# Reading a minibinder interface on a bacterial HEPN domain protein

The target, a bacterial HEPN domain-containing protein: MSSPARSGKAGCCMSDLKCARLMLRSAEQDMRSLQILAAEGPEEGFGFHVQQAMEKAFKAWLALLGELYPLTHDLKTLLDRLAECGADVEPWREAERYTPYAVQFRYTGVDPETEAIDRVAAAEAVRTLLAKVAQQLVVAEGGAERG

The starting design, a 71-residue minibinder: QFSEDMEIGILQYANYMRKLLKKKGLDYTDEELRELLREILEENVKDDDPEFLENPEEIKEEILRRVRESQ

Here is the predicted structure of the unmutated complex.
Amino acid sequence: MSSPARSGKAGCCMSDLKCARLMLRSAEQDMRSLQILAAEGPEEGFGFHVQQAMEKAFKAWLALLGELYPLTHDLKTLLDRLAECGADVEPWREAERYTPYAVQFRYTGVDPETEAIDRVAAAEAVRTLLAKVAQQLVVAEGGAERG
Amino acid sequence: QFSEDMEIGILQYANYMRKLLKKKGLDYTDEELRELLREILEENVKDDDPEFLENPEEIKEEILRRVRESQ
Repeated sequence: MSSPARSGKAGCCMSDLKCARLMLRSAEQDMRSLQILAAEGPEEGFGFHVQQAMEKAFKAWLALLGELYPLTHDLKTLLDRLAECGADVEPWREAERYTPYAVQFRYTGVDPETEAIDRVAAAEAVRTLLAKVAQQLVVAEGGAERG
Repeated sequence: QFSEDMEIGILQYANYMRKLLKKKGLDYTDEELRELLREILEENVKDDDPEFLENPEEIKEEILRRVRESQ
């Protein structure tokens, strides 16, 4: 479906695209941080930035869909909301495992059998998600109606 | 007080609610709604788990409730 292109006043009406842009830029900083940590960084730090990048990307995605996003770190909640909006979230359901990393320190004795993060796979998932959302932002910023 | 991404969310909610309230004949500025939202969030974050924060409909309903009480 095409984005609604409403001609409200610029300062107020650009909030959804502006919010999406700001959130995505923040997620890209988390991507850079997790890349720095990938080889030798502690798992909590790496996982935190993976979680933050995913959370912010999902929030940017919701904002691009014109939706208010939940004010949460729970990736399942964000993915469920995206699904309710018609987004294909199945490729991203694995991200839910990262919710516990949402704070600088671990909340739980995370079950060691659920294991160390596969850092190559996690970084690739973040990269792929950010690329997807960034493309949708580019389309939306170009006026969206032409695609 | 609030993180950057929370501040972005506050802006988005305030703008949405301002437009909704305007359709109901109520004129609020974005600034007024941001301040109301901050009060709501501070009360709910400080005391309780953020379950309230996970539900946009509850946040919207709380804003509406406070607007009705201020009339």

The site has two neighboring parts. One is a target loop containing Glu67, Leu68, Tyr69, Pro70, Leu71 and Thr72, which offers both nonpolar side chains and backbone groups for hydrogen bonding. The other is a helical surface that includes Cys19, Leu22 and Met23, with Glu55, Lys56 and Lys59 nearby. The binder's first helix touches both parts, while its other helices meet the loop.

All structures and binding effects described here are computed predictions, not measurements. Each mutant is made from, and compared with, the working design, meaning the best one so far.

## The target loop and the binder around it

With p.Tyr13Phe, the binder is expected to bind less tightly. Binder Tyr13 lies in the first helix, where it rests against target Leu68 and Leu71 and hydrogen-bonds to the backbone of Tyr69. Phenylalanine keeps the ring but lacks the hydroxyl, so that bond is the likely loss, although the mutant cannot be placed reliably enough to check.

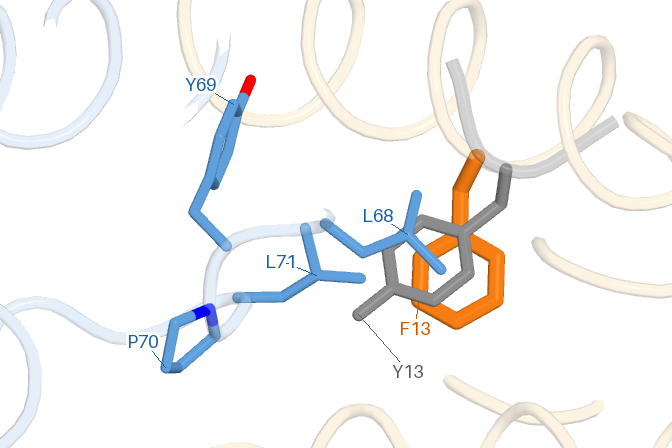
The p.Tyr13Phe edit beside target Leu68, Tyr69, Pro70 and Leu71, with the old side chain gray, the new one orange and target residues blue, as in all close-ups. The close-ups each come from a single predicted structure, whose polar contacts are dashed; the discussion ignores those that don't recur across predictions.

In our computational screen, p.Gly9Leu is predicted to weaken binding. Binder Gly9, one helical turn away, comes close enough for its backbone to hydrogen-bond to target Tyr69. The mutant's position on the target is uncertain, but such a close approach may leave no room for leucine.

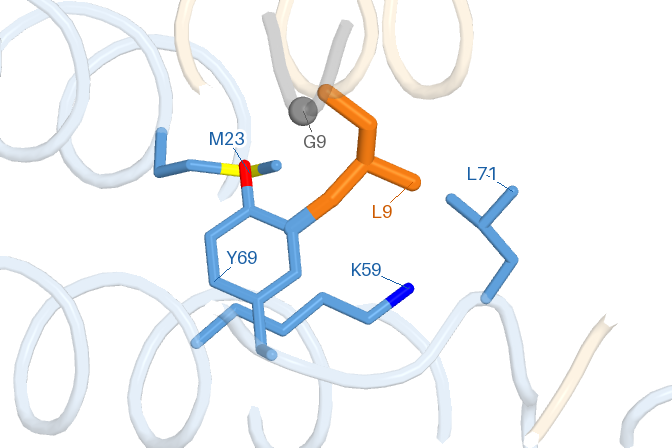
The p.Gly9Leu edit with target Met23, Lys59, Tyr69 and Leu71.

Taken on its own, p.Leu26Gly appears roughly neutral for predicted binding. This binder loop position has no lasting contact with the target as either residue, which probably explains the tolerance. A hydrogen bond appears elsewhere, from binder Gln12 to target Asp16, without evident benefit. The working design keeps Leu26.

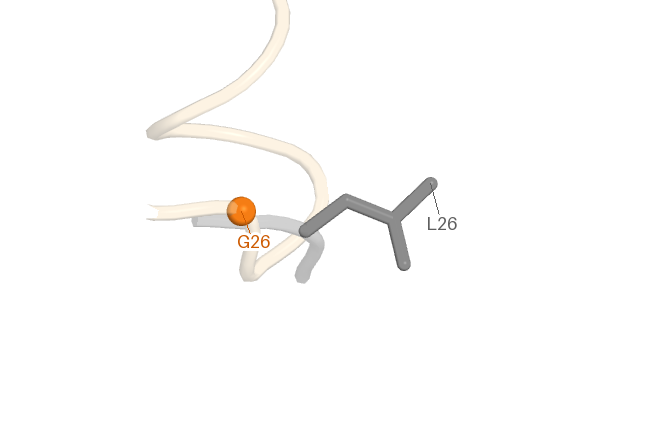
The p.Leu26Gly edit, with no target residue near enough to draw.

The p.Ile59Glu mutant is predicted to bind far less tightly than the working design. Binder Ile59, in the fourth helix, joins Met6, Tyr13, Leu41 and Leu53 around target Leu71. No dependable arrangement emerges for the mutant. Burying a carboxylate in this largely nonpolar cluster would be costly, and might also disturb the binder's own fold.

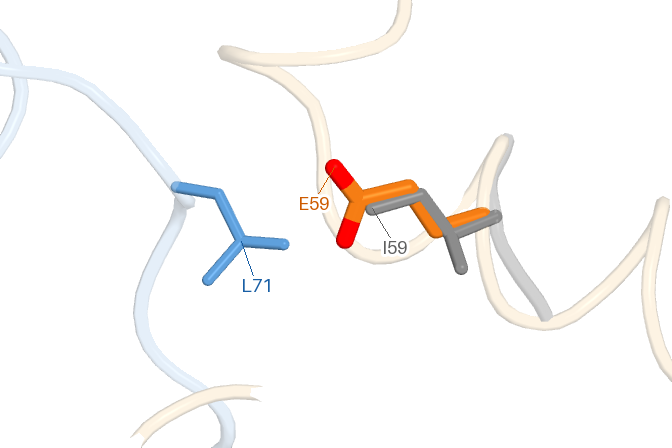
The p.Ile59Glu edit with target Leu71.

Once p.Tyr13Val is introduced, the modelled interaction weakens. Valine has neither the ring that tyrosine lays against target Leu68 and Leu71 nor a group to bond with the Tyr69 backbone. Those losses are a plausible cause, though the mutant's placement is too uncertain to confirm them.

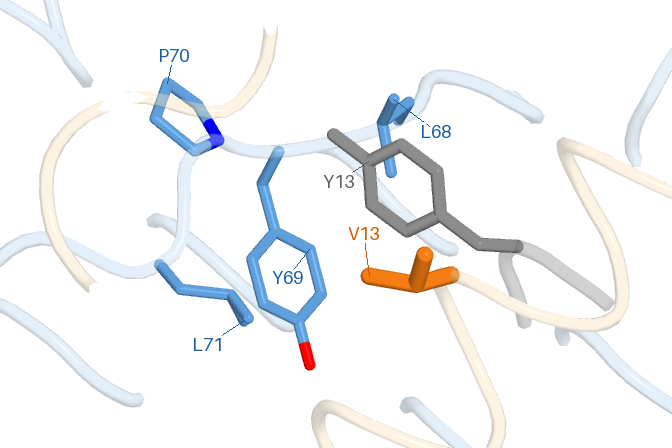
The p.Tyr13Val edit with target Leu68, Tyr69, Pro70 and Leu71.

With p.Pro56Phe, the binder is expected to hold the target less tightly. Binder Pro56, in the fourth helix, nestles against target Leu68 and Pro70. The mutant gives no trustworthy contacts to read. A large aromatic ring may crowd this spot, or proline's constraint on the backbone may be missed.

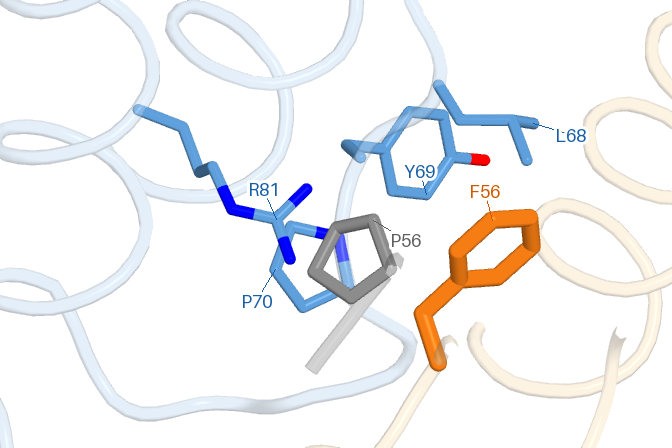
The p.Pro56Phe edit with target Leu68, Tyr69, Pro70 and Arg81.

Our calculations predict that p.Tyr13Gln weakens binding, and again the binder's position is unresolved. Glutamine can form hydrogen bonds, but it is shorter and more flexible than tyrosine and offers less nonpolar surface to target Leu68 and Leu71. A polar group alone seems unable to replace tyrosine. The starting sequence remains the working design.

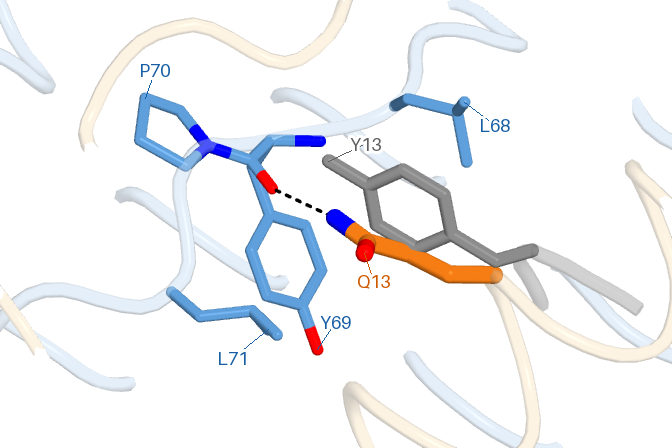
The p.Tyr13Gln edit with target Leu68, Tyr69, Pro70 and Leu71.

## The first helix against the target's helical surface

Taken on its own, p.Asp5Lys appears to favor binding in the prediction. Binder Asp5 only grazes target Met23 and Tyr69. The longer lysine lies along target Met23, Glu55 and Lys56, hydrogen-bonds to Gln52 and forms a salt bridge with Glu55. Reach, charge or both could account for the gain.

Elsewhere, binder Leu11 meets target Lys18 and binder Gln12 bonds to target Asp16, while binder Gly9 loses its bond to target Tyr69. Lys5 is carried into the working design.

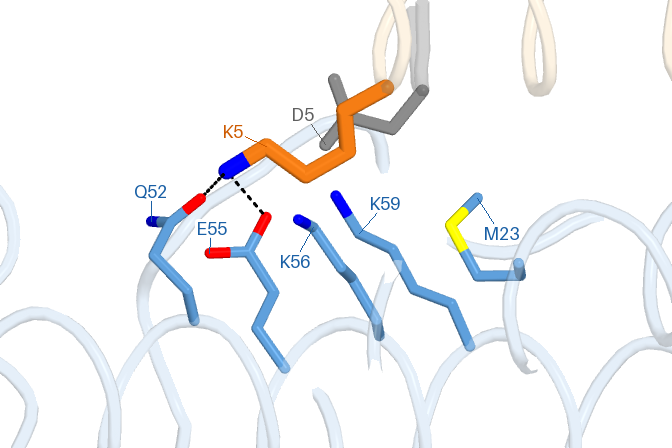
The p.Asp5Lys edit with target Met23, Gln52, Glu55, Lys56 and Lys59.

The p.Gln12His mutant is predicted to bind far more tightly than the working design. Binder Gln12 touches target Cys19, Leu68 and Tyr69 and hydrogen-bonds to Asp16 and the Glu67 backbone. Histidine keeps that packing and the Glu67 bond, rests against Asp16 in place of bonding to it, and also reaches Ala63. Binder Pro56 gains contact with target Tyr69 too.

A flat, rigid ring probably fills this space between helices and loop better while still satisfying the target backbone. His12 is carried forward.

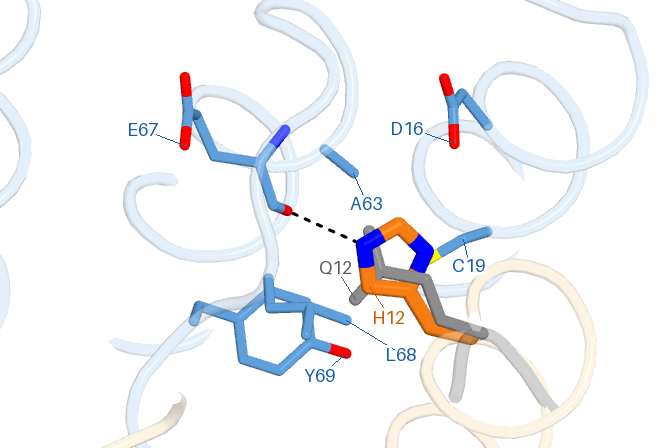
The p.Gln12His edit with target Asp16, Cys19, Ala63, Glu67, Leu68 and Tyr69.

## Around target Leu71 and Thr72

Once p.Leu53Thr is introduced, the computed interaction weakens. Binder Leu53, in the third helix, leans on target Leu71, and their backbones share a hydrogen bond. Threonine instead touches and bonds to target Thr72, and the backbone bond passes to binder Glu54. Binder Lys5 also ends up near the like charge of target Lys59. The new polar contact apparently does not repay the lost nonpolar cover on Leu71, though these other shifts may contribute.

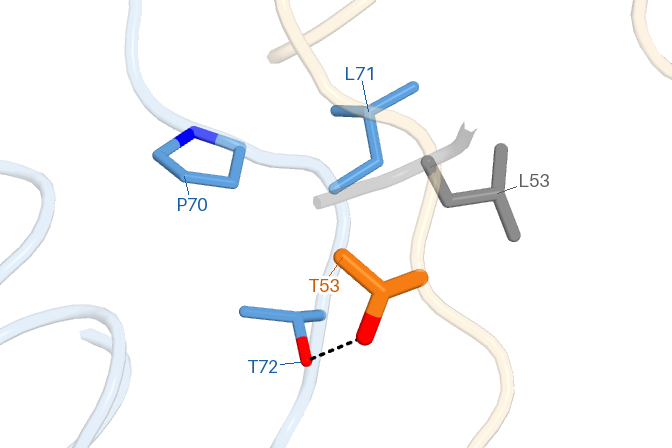
The p.Leu53Thr edit with target Pro70, Leu71 and Thr72.

With p.Tyr13Phe, now in the design carrying Lys5 and His12, the binder is expected to bind far less tightly. This time the contacts can be read: phenylalanine still touches target Leu68 but loses both the Tyr69 backbone bond and the contact with Leu71. The hydroxyl may therefore help seat the ring as well as supply a bond.

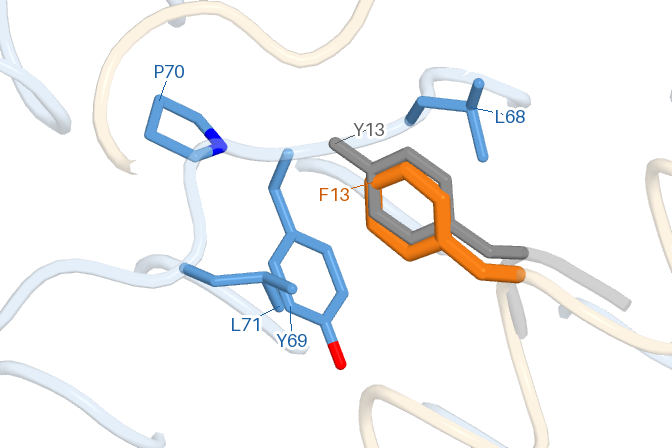
The p.Tyr13Phe edit with target Leu68, Tyr69, Pro70 and Leu71.

## Along the first helix

In our computational screen, p.Asn15His is predicted to weaken binding. Binder Asn15 touches target Ser15, and histidine does the same, so the contacts leave the decline unexplained. Asn15 stays.

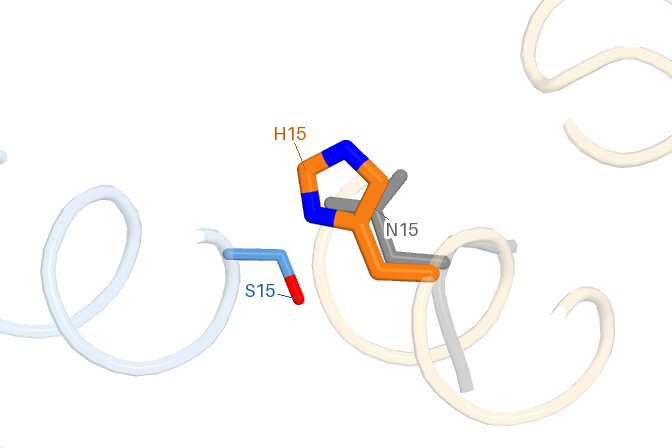
The p.Asn15His edit with target Ser15.

Taken on its own, p.Lys5Met appears to improve predicted binding. Methionine gives up lysine's salt bridge to target Glu55 and hydrogen bond to Gln52, yet still lies against Met23, Glu55 and Lys56 and adds Lys59.

Read together, aspartate, lysine and methionine suggest that this position rewards a long side chain that packs, with no need for a charge. Charged target residues have nonpolar stems, and methionine can rest on them without bringing a positive charge near two lysines. Met5 enters the working design.

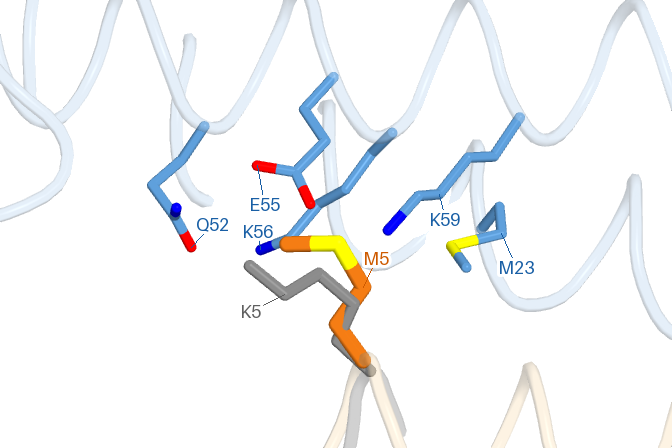
The p.Lys5Met edit with target Met23, Gln52, Glu55, Lys56 and Lys59.

The p.Tyr16Met mutant is predicted to bind about as well as the working design. Binder Tyr16 lies against target Leu68. Methionine preserves that contact and also reaches target Met14 and Gly66, so either side chain seems to cover Leu68 adequately, and touching more residues brings no clear gain. Tyr16 is retained.

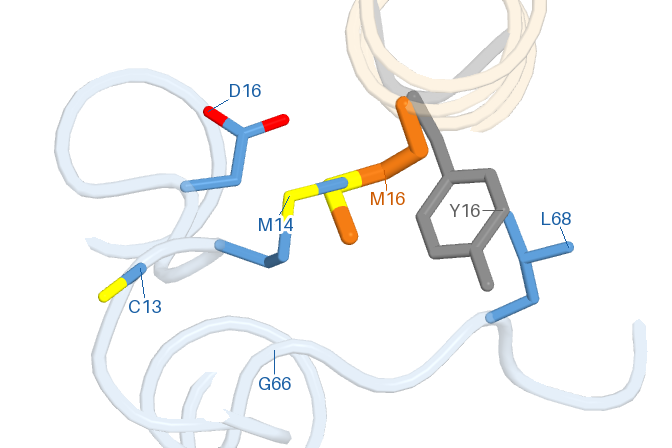
The p.Tyr16Met edit with target Cys13, Met14, Asp16, Gly66 and Leu68.

Once p.Glu4Asp is introduced, the modelled interaction persists essentially unaltered. Binder Glu4 hydrogen-bonds to target Ser26, whereas the shorter aspartate makes no consistent contact. A bond at the edge of a site competes with water, which may be why losing it costs so little. Glu4 stays.

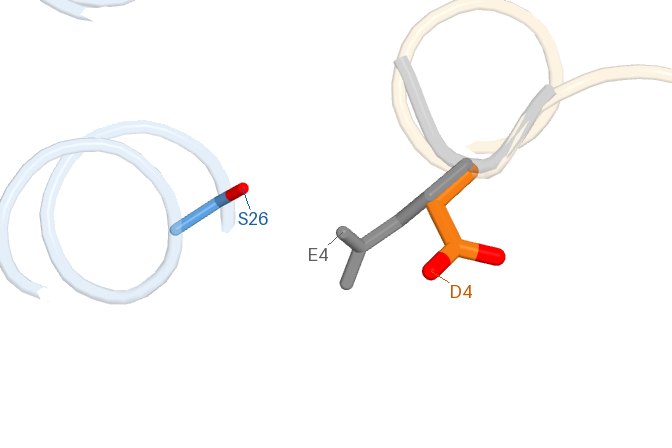
The p.Glu4Asp edit with target Ser26.

## Backbone contacts along the target loop

With p.Glu54Ile, the binder is expected to bind about as tightly as before. Binder Glu54 touches and hydrogen-bonds to target Thr72, but sits near the like charge of Asp74. Isoleucine gives up these interactions and takes over the backbone bond to target Leu71 from binder Leu53.

Meanwhile, binder Phe52 meets target Leu71 and makes a backbone bond to Thr72, which Leu53 now touches. This stretch seems able to shift and trade contacts with little net effect. Glu54 is retained.

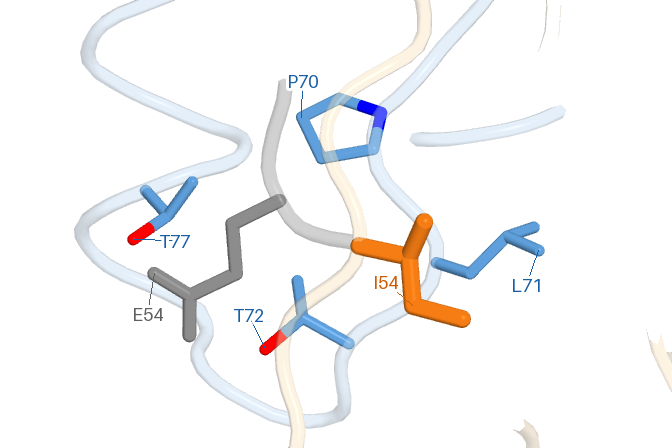
The p.Glu54Ile edit with target Pro70, Leu71, Thr72 and Thr77.

Our calculations predict that p.Tyr13Val, now alongside Met5 and His12, greatly weakens binding. Valine still touches target Leu68 and Leu71, but the hydrogen bond to the Tyr69 backbone is gone. As with phenylalanine, nonpolar contact alone seems insufficient, and valine's smaller size may add to the loss.

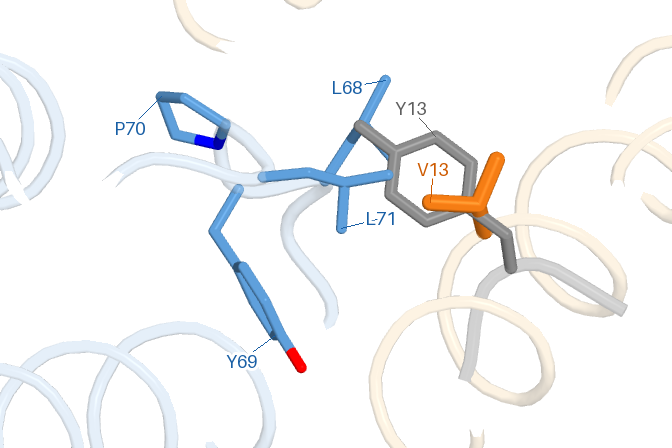
The p.Tyr13Val edit with target Leu68, Tyr69, Pro70 and Leu71.

## What this target wants from a binder

The best design overall carries p.Asp5Met, reached by way of lysine, and p.Gln12His. It is predicted to bind far better than the starting design, with a confidently modelled interface.

Its sequence: QFSEMMEIGILHYANYMRKLLKKKGLDYTDEELRELLREILEENVKDDDPEFLENPEEIKEEILRRVRESQ

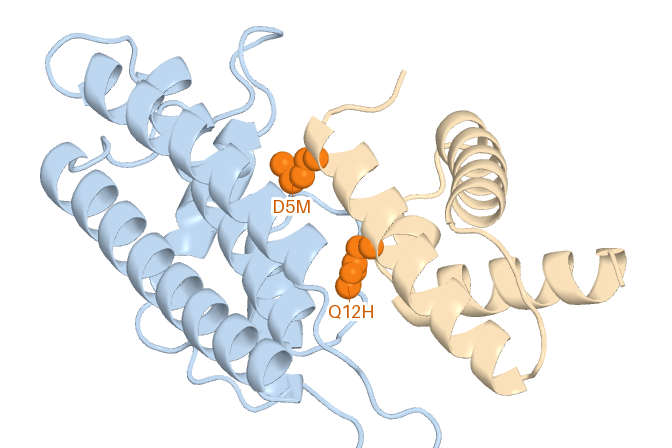
The whole final complex, with the target pale blue, the binder pale orange and side chains that differ from the start as orange spheres.

The predictions favor ring side chains that both pack on the target loop and hydrogen-bond to its backbone: binder His12 to target Glu67, and binder Tyr13 to target Tyr69. At binder position 5 they favor a long, uncharged side chain lying across target Met23, Glu55, Lys56 and Lys59. They also favor keeping binder Leu53 and Ile59 nonpolar near target Leu71, and Pro56 against target Leu68 and Pro70.

Binder positions 4, 16, 26 and 54 tolerate the one replacement tried at each. The predictions argue against replacing Tyr13 with phenylalanine, valine or glutamine, adding bulk at Gly9 or Pro56, placing threonine at position 53 or histidine at 15, and putting a negative charge at position 59, beside target Leu71.